# A minibinder for a phage head closure protein

The target is a phage head closure protein from the Rhizobium/Agrobacterium group.

Target sequence: MNGFTIPDPGEMQARLTLQALLEEPDGQGGLLGNFADVARLWGRVELKAVALSELAGAERAVTTCHVTVYYRDDLAAGQRLLWRDRQLAIRAVLEPDAARRFLLLVCEEESR

Starting binder sequence: SLEKELEKLMKKVKGKSEKSIYKVFKKIMGEKFKKNAASEYLVEMLKKAKSLKNLRDSIKSILQLDDEEVNEEFIKKILEEIEKQ

Co-folded model of the target and the binder:
Amino acid sequence: MNGFTIPDPGEMQARLTLQALLEEPDGQGGLLGNFADVARLWGRVELKAVALSELAGAERAVTTCHVTVYYRDDLAAGQRLLWRDRQLAIRAVLEPDAARRFLLLVCEEESR
Amino acid sequence: SLEKELEKLMKKVKGKSEKSIYKVFKKIMGEKFKKNAASEYLVEMLKKAKSLKNLRDSIKSILQLDDEEVNEEFIKKILEEIEKQ
Repeated sequence: MNGFTIPDPGEMQARLTLQALLEEPDGQGGLLGNFADVARLWGRVELKAVALSELAGAERAVTTCHVTVYYRDDLAAGQRLLWRDRQLAIRAVLEPDAARRFLLLVCEEESR
Repeated sequence: SLEKELEKLMKKVKGKSEKSIYKVFKKIMGEKFKKNAASEYLVEMLKKAKSLKNLRDSIKSILQLDDEEVNEEFIKKILEEIEKQ
């Protein structure tokens, strides 16, 4: 994995809450989605890019973050991480090392 | 103090096998503790810790605990179990 560095435990100090989307019927033939807490993690959050984009006629900032966590088997795209007051949408879950010690989470945050 | 208990733990883990340490963590945490490549790496780093901060950070990562959960009483519990090994 290009650009990935092996963190030591002292770098894994971001306290994260993993949330998964829980979908329930809305009573009208559709679904309502709510995020539910699944687990707490320690990780390393790295800011990679901040881009301005236009959504619905307004400028918005989109931040791309790489979040490194220790390996676990319950992470997937579509989940999100809460970090401080920020919501990081998980877009991809990558295995950056052959030994399966870590996962690299490619995340996006859209500032409003 | 937490620091005194961490000093005791740092010395004790150097003299214990990784297998013994896994047994202690499994007993304390039960099903929350998973033995895999990540936990094996972290136990190695725990034994190589050069500071009390590194030791505590390793424990937090191995056991997925908050800062407040890795307190003096918790470290004493680890020490008690590790002495049984």

Every gain, loss or lack of change described here, like every structure, is a computational estimate rather than a measurement.

## Binder helices 3 and 4

With the substitution L42F, the binder is predicted to hold the target far more loosely than the starting design does. Leu42, in binder helix 3, rests against Tyr70 on a target strand, but with phenylalanine there is no reliable model of the complex. Both side chains are hydrophobic, so the likely difficulty is the size and rigid shape of the ring. The starting design remains the current lead.

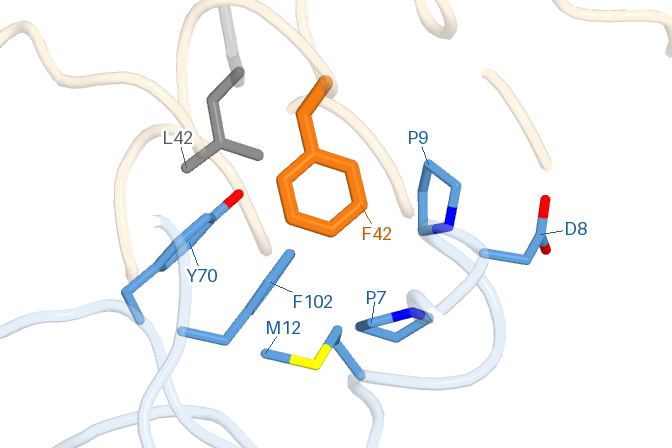
L42F near target Pro9, Tyr70 and Phe102, with the old side chain in gray, the new one in orange and target residues in blue. Dashes in these pictures mark polar contacts in a single prediction; the text follows the consensus of the predictions, so the two can differ.

The next candidate combines N36T and M45S, and its computed binding is weaker than the current lead's. Binder Asn36, in a loop, only grazes target Tyr71, while Met45 in helix 3 lies against target Pro9. The candidate cannot be placed on the target with confidence. Shrinking methionine to a polar serine plausibly removes a hydrophobic contact, but the effects of the two substitutions cannot be separated.

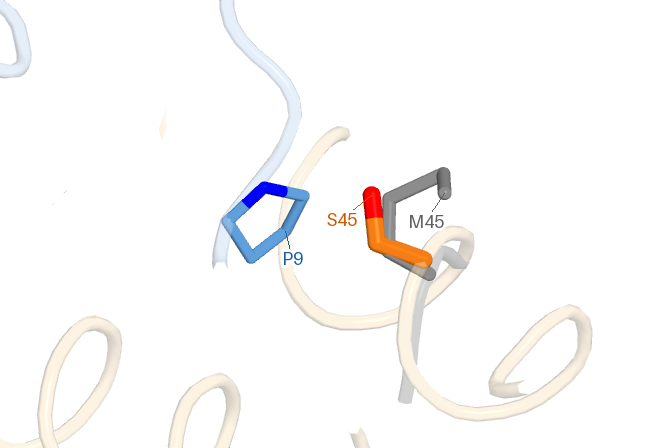
M45S beside target Pro9.

By the model's reckoning, K60F makes a weaker binder than the current lead. Lys60, in binder helix 4, hydrogen-bonds to target Gln13 and lies against target Trp42. Phenylalanine keeps the tryptophan contact but cannot supply the hydrogen bond. Other contacts shift too: target Tyr70 trades binder Leu42 for Ile62, and target Arg101 trades binder Ala38 for Ala37.

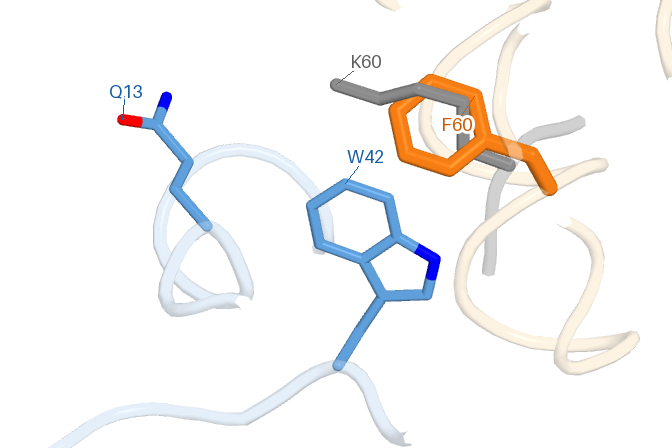
K60F with target Gln13 and Trp42.

With S39T and L42K together, the binder is expected to grip the target more loosely. In helix 3 of the current lead, Ser39 has no consistent partner, whereas Leu42 meets target Tyr70. No dependable complex emerges for the candidate. A charge at a hydrophobic packing position is a reasonable suspect, although S39T may contribute.

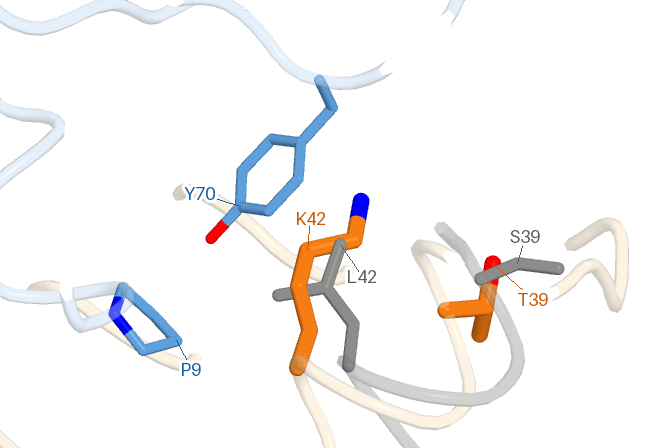
L42K and S39T, shown with target Pro9 and Tyr70.

For A37D, modelled binding is weaker than for the current lead. Ala37, in binder helix 3, brushes the target loop of Ala99, Arg100 and Arg101. Aspartate might seem a natural partner for those arginines, yet the candidate's placement is uncertain. Perhaps the site lacks the room or geometry that a carboxylate needs to form a salt bridge.

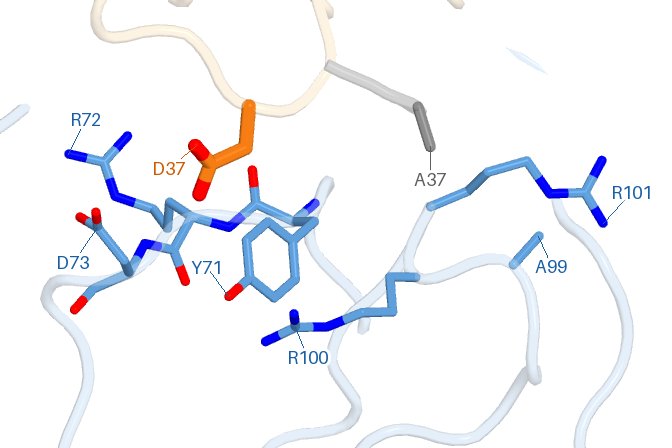
A37D laid onto the earlier design's pose, near target Ala99, Arg100 and Arg101.

The model rates K60I a weaker binder than the current lead. Binder Lys60 offers a polar tip to target Gln13 and also leans on target Trp42. Isoleucine has no such tip, and it yields no trustworthy bound arrangement. Together with K60F, this suggests that hydrophobic bulk alone does not satisfy the position.

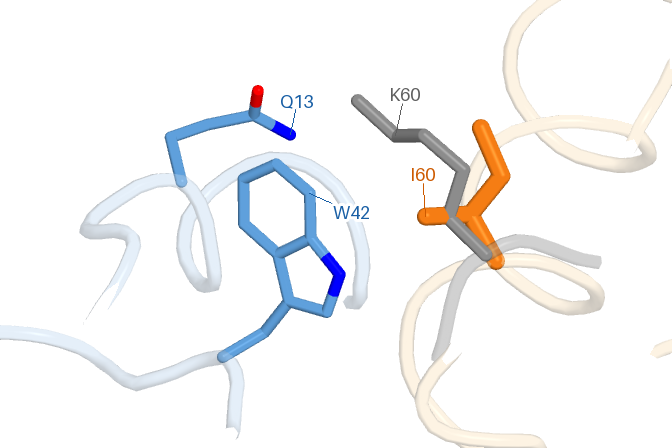
K60I beside target Gln13 and Trp42.

With D57T, the binder is predicted to hold the target about as tightly as the current lead. Asp57, in binder helix 4, touches target Pro9 and hydrogen-bonds to target Gln13. Threonine retains the proline contact and drops the hydrogen bond, which therefore appears to contribute little. The substitution is not carried forward.

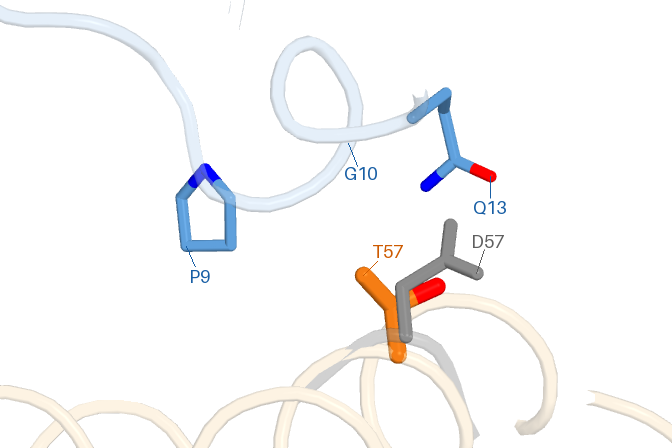
D57T with target Pro9, Gly10 and Gln13.

## The loop after helix 4, and helix 3 again

The Q64K candidate is computed to bind far less strongly than the current lead. Gln64, in the binder loop after helix 4, makes only glancing contact with target Arg15, Arg40, Leu41 and Trp42. With lysine, the model finds no convincing way to seat the binder. Repulsion between the added positive charge and the target arginines is a plausible cause.

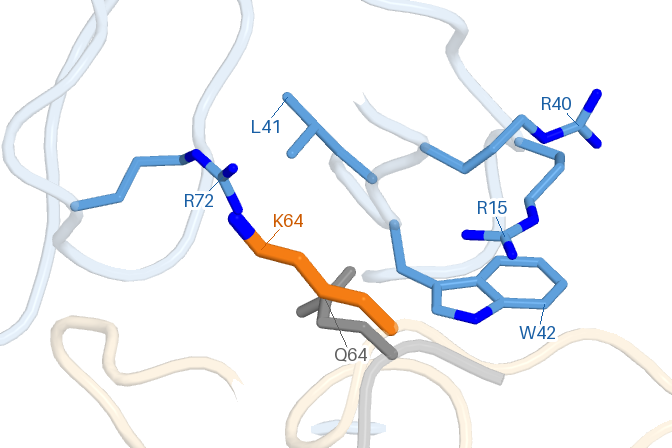
Q64K laid onto the earlier design's pose, among target Arg15, Arg40, Leu41, Trp42 and Arg72.

In the model's estimate, D67A gives a weaker binder than the current lead. Asp67, in the same binder loop, only skims target Trp42, and the alanine version has no well-defined position on the target. So faint a contact does not explain the loss.

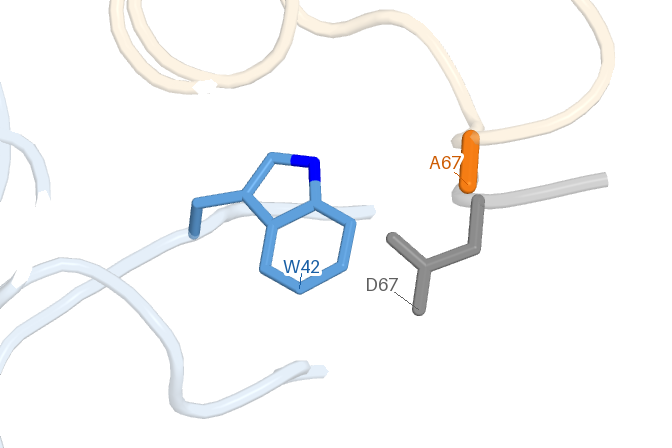
D67A near target Trp42.

With M45H, the binder is expected to attach more loosely. Met45 of binder helix 3 offers target Pro9 a flexible, nonpolar surface, and with histidine the bound structure becomes uncertain. Like the serine tried earlier, histidine is shorter and more polar than methionine, so it may cover the proline ring less well.

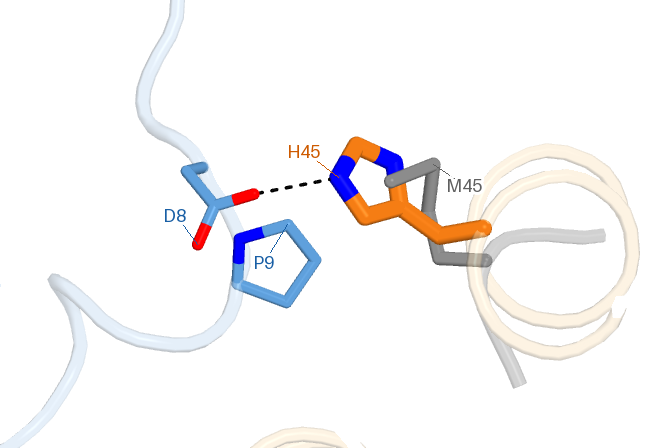
M45H beside target Asp8 and Pro9.

For A38K with L42Y, predicted binding is far weaker than for the current lead. Binder Ala38 nestles among target Tyr70, Tyr71 and Arg101, and binder Leu42, a helical turn away, also meets that Tyr70. The candidate gives no credible complex. Both replacements are larger, so crowding on this face of helix 3 is likely, though neither can be assigned the loss alone.

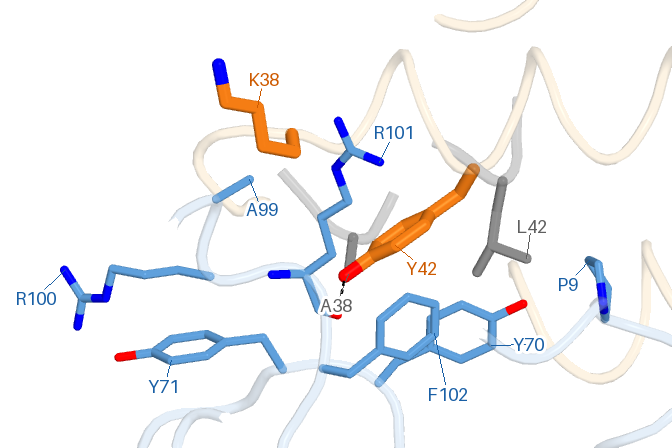
L42Y and A38K with target Tyr70, Tyr71, Arg101 and Phe102.

By the model's reckoning, D67R is a weaker binder than the current lead. At binder position 67, arginine grazes target Trp42 just as aspartate does. Elsewhere, binder Ala37 gains contact with target Arg101, and binder Asp57 loses its hydrogen bond to target Gln13. These shifts offer no clear explanation. Since alanine and arginine both fall short, aspartate may help through its negative charge or by shaping the loop.

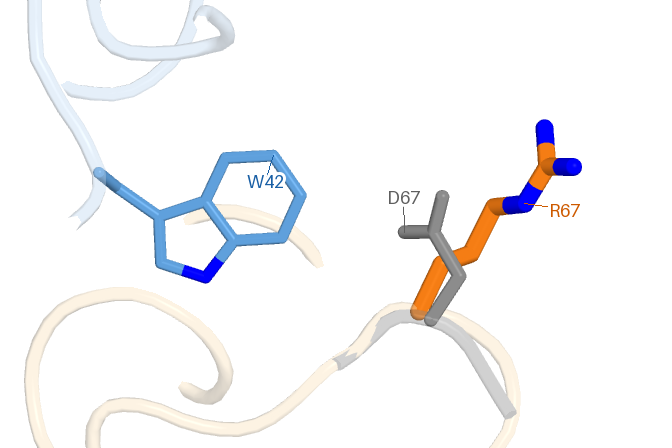
D67R near target Trp42.

With Q64N, the binder is predicted to hold the target more tightly. Where binder Gln64 merely brushes the surface, Asn64 hydrogen-bonds to target Arg15 and to the backbone of target Arg40. Asparagine carries the same amide on a chain one carbon shorter, which apparently positions it better.

Elsewhere, binder Ala37 settles against target Arg101 and binder Ser61 gains a hydrogen bond to target Tyr70, while the bond from binder Asp57 to target Gln13 disappears. This candidate becomes the current lead.

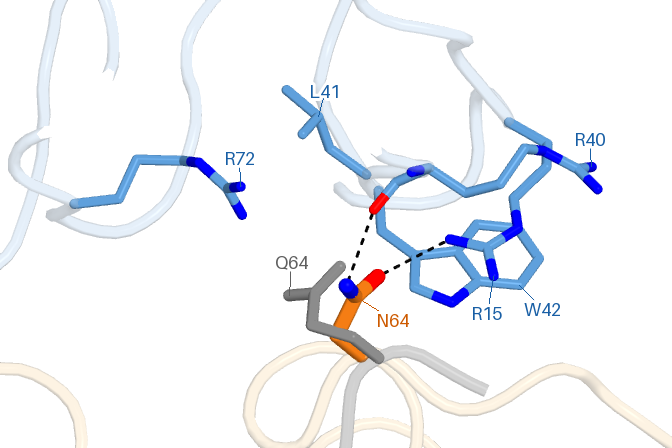
Q64N among target Arg15, Arg40, Leu41 and Trp42.

## In and around helix 4

Adding K19D and N54Q gives a candidate computed to bind more strongly than the current lead. Position 19, in binder helix 2, has no lasting target contact with either side chain. Asn54, in binder helix 4, lightly touches target Asp8 and Pro9, whereas Gln54 has no regular partner. The contacts do not account for the gain, and neither substitution is tested alone. Both join Q64N in the current lead.

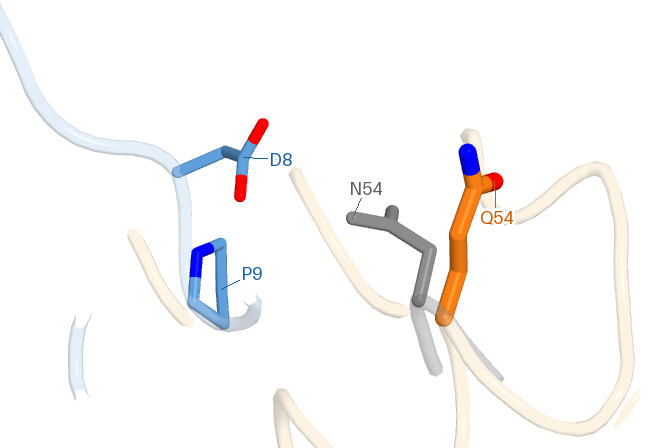
N54Q with target Asp8 and Pro9.

The model judges D57N with K60L a weaker binder than the current lead. Binder position 57 lies against target Pro9 and Gly10 before and after. Binder Leu60 keeps lysine's contact with target Trp42 but lacks its hydrogen bond to target Gln13. Binder Asp66 picks up a salt bridge to target Arg40, present at the start but absent from the current lead. The outcome fits the earlier replacements of Lys60, although D57N may share responsibility.

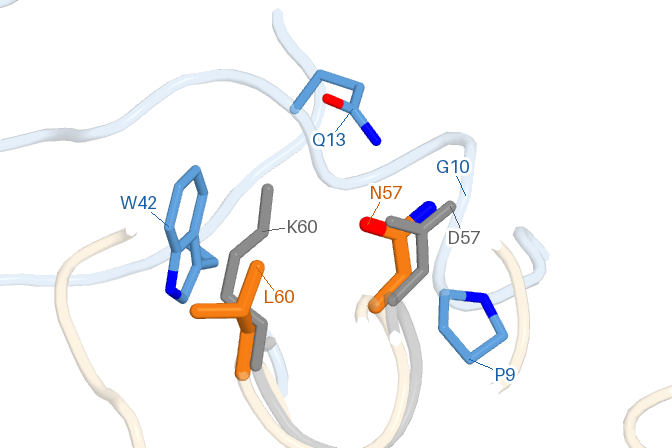
D57N and K60L with target Pro9, Gly10, Gln13 and Trp42.

With N64M, the binder is expected to hold the target far more loosely. The hydrogen bonds from binder Asn64 to target Arg15 and the Arg40 backbone vanish, and methionine leans on target Arg72 instead. Binder Ala38 also gains contact with target Tyr71. The added packing seems a poor exchange for a well-placed amide.

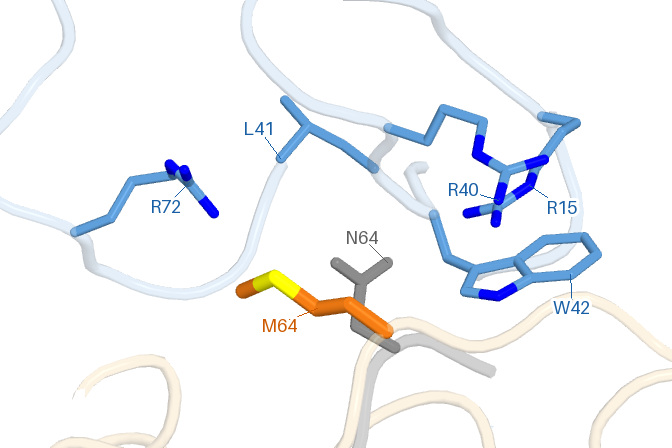
N64M among target Arg15, Arg40, Trp42 and Arg72.

For I62E, modelled binding is far weaker than for the current lead. Ile62, in binder helix 4, sits against target Tyr70, and glutamate still reaches that ring. However, binder Ala38 loses contact with target Tyr70, and binder Met45 with target Pro9. A charge in this hydrophobic cluster probably disturbs how helix 3 sits, so the cost of a substitution can show up at other positions.

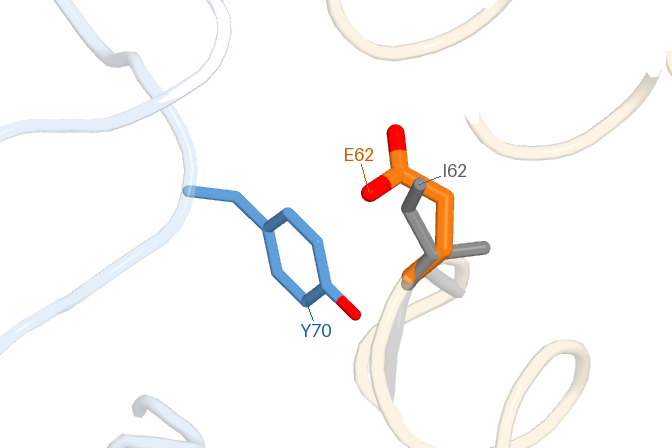
I62E beside target Tyr70.

In the model's estimate, S61N makes a stronger binder than the current lead. Ser61, in binder helix 4, touches target Trp42 and Tyr70 and hydrogen-bonds to the latter. Asparagine preserves the Tyr70 interactions, exchanges Trp42 for target Pro9, and adds a hydrogen bond to the backbone of target Met12. Binder Asp66 also regains its salt bridge to target Arg40.

The longer side chain, able to donate and accept hydrogen bonds, appears to bridge a target strand and loop. S61N is carried into the current lead.

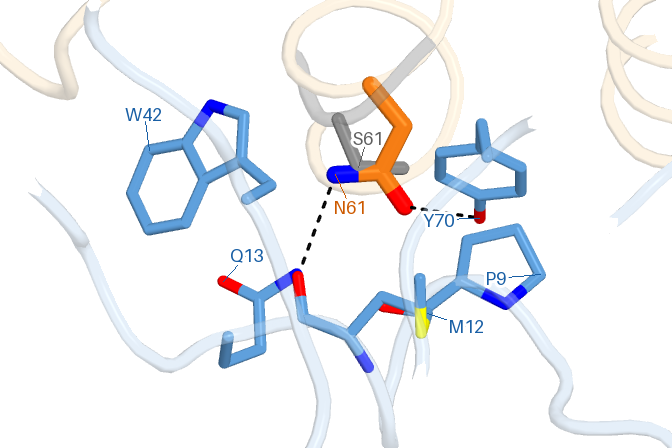
S61N with target Pro9, Met12, Trp42 and Tyr70.

With K60R and D66V together, the binder is predicted to grip the target far more loosely. Binder Arg60 stays against target Trp42 and bonds to the backbone of target Met12, but the position loses its hydrogen bonds to target Gln13 and Trp42. In the binder loop, Val66 gives up aspartate's salt bridges to target Arg15 and Arg40.

Binder Asn61 also swaps its bonds to target Met12 and Tyr70 for a bond to the target Pro9 backbone, while binder Asn64 gains contacts with target Trp42. Lost charge pairing and rearranged hydrogen bonds could each matter, and neither substitution is kept.

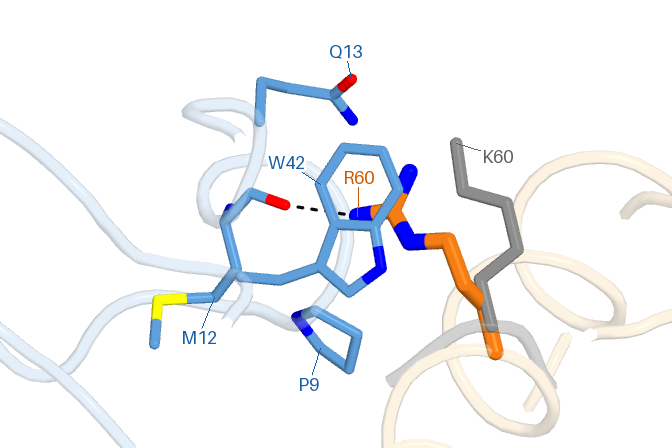
K60R with target Pro9, Met12, Gln13 and Trp42.

## The interface as a whole

The best design overall carries K19D, N54Q, S61N and Q64N. It is predicted to bind far better than the starting design, and its interface is modelled with confidence.

Final binder sequence: SLEKELEKLMKKVKGKSEDSIYKVFKKIMGEKFKKNAASEYLVEMLKKAKSLKQLRDSIKNILNLDDEEVNEEFIKKILEEIEKQ

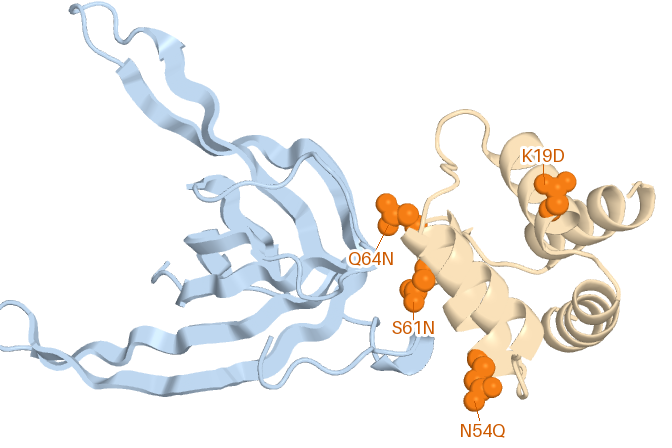
The final complex, with the target in pale blue, the binder in pale orange and side chains that differ from the start as orange spheres.

The predictions favor a closely fitted, largely nonpolar binder face around target Pro9, Tyr70 and Arg101. On the binder, that means small alanines at 37 and 38, leucine at 42, methionine at 45 and isoleucine at 62. Binder Tyr41 contacts target Ile6, Tyr70, Arg101 and Phe102 and hydrogen-bonds to the target Pro7 backbone, although no candidate tests it.

Beside that face, the predictions favor polar side chains of the proper reach. Binder Lys60 serves target Gln13 and Trp42, and binder Asn61 links target Tyr70 to the Met12 backbone. Binder Asn64 and Asp66 meet target Arg15 and Arg40 with a short amide and a negative charge. Aspartate is also preferred at binder position 67, while position 57 tolerates threonine.

The changes to avoid in the binder, by these predictions, are added bulk or charge on the nonpolar face, shorter polar residues at 45, purely hydrophobic residues at 60, long side chains at 64, and removal of the loop's acidic residues.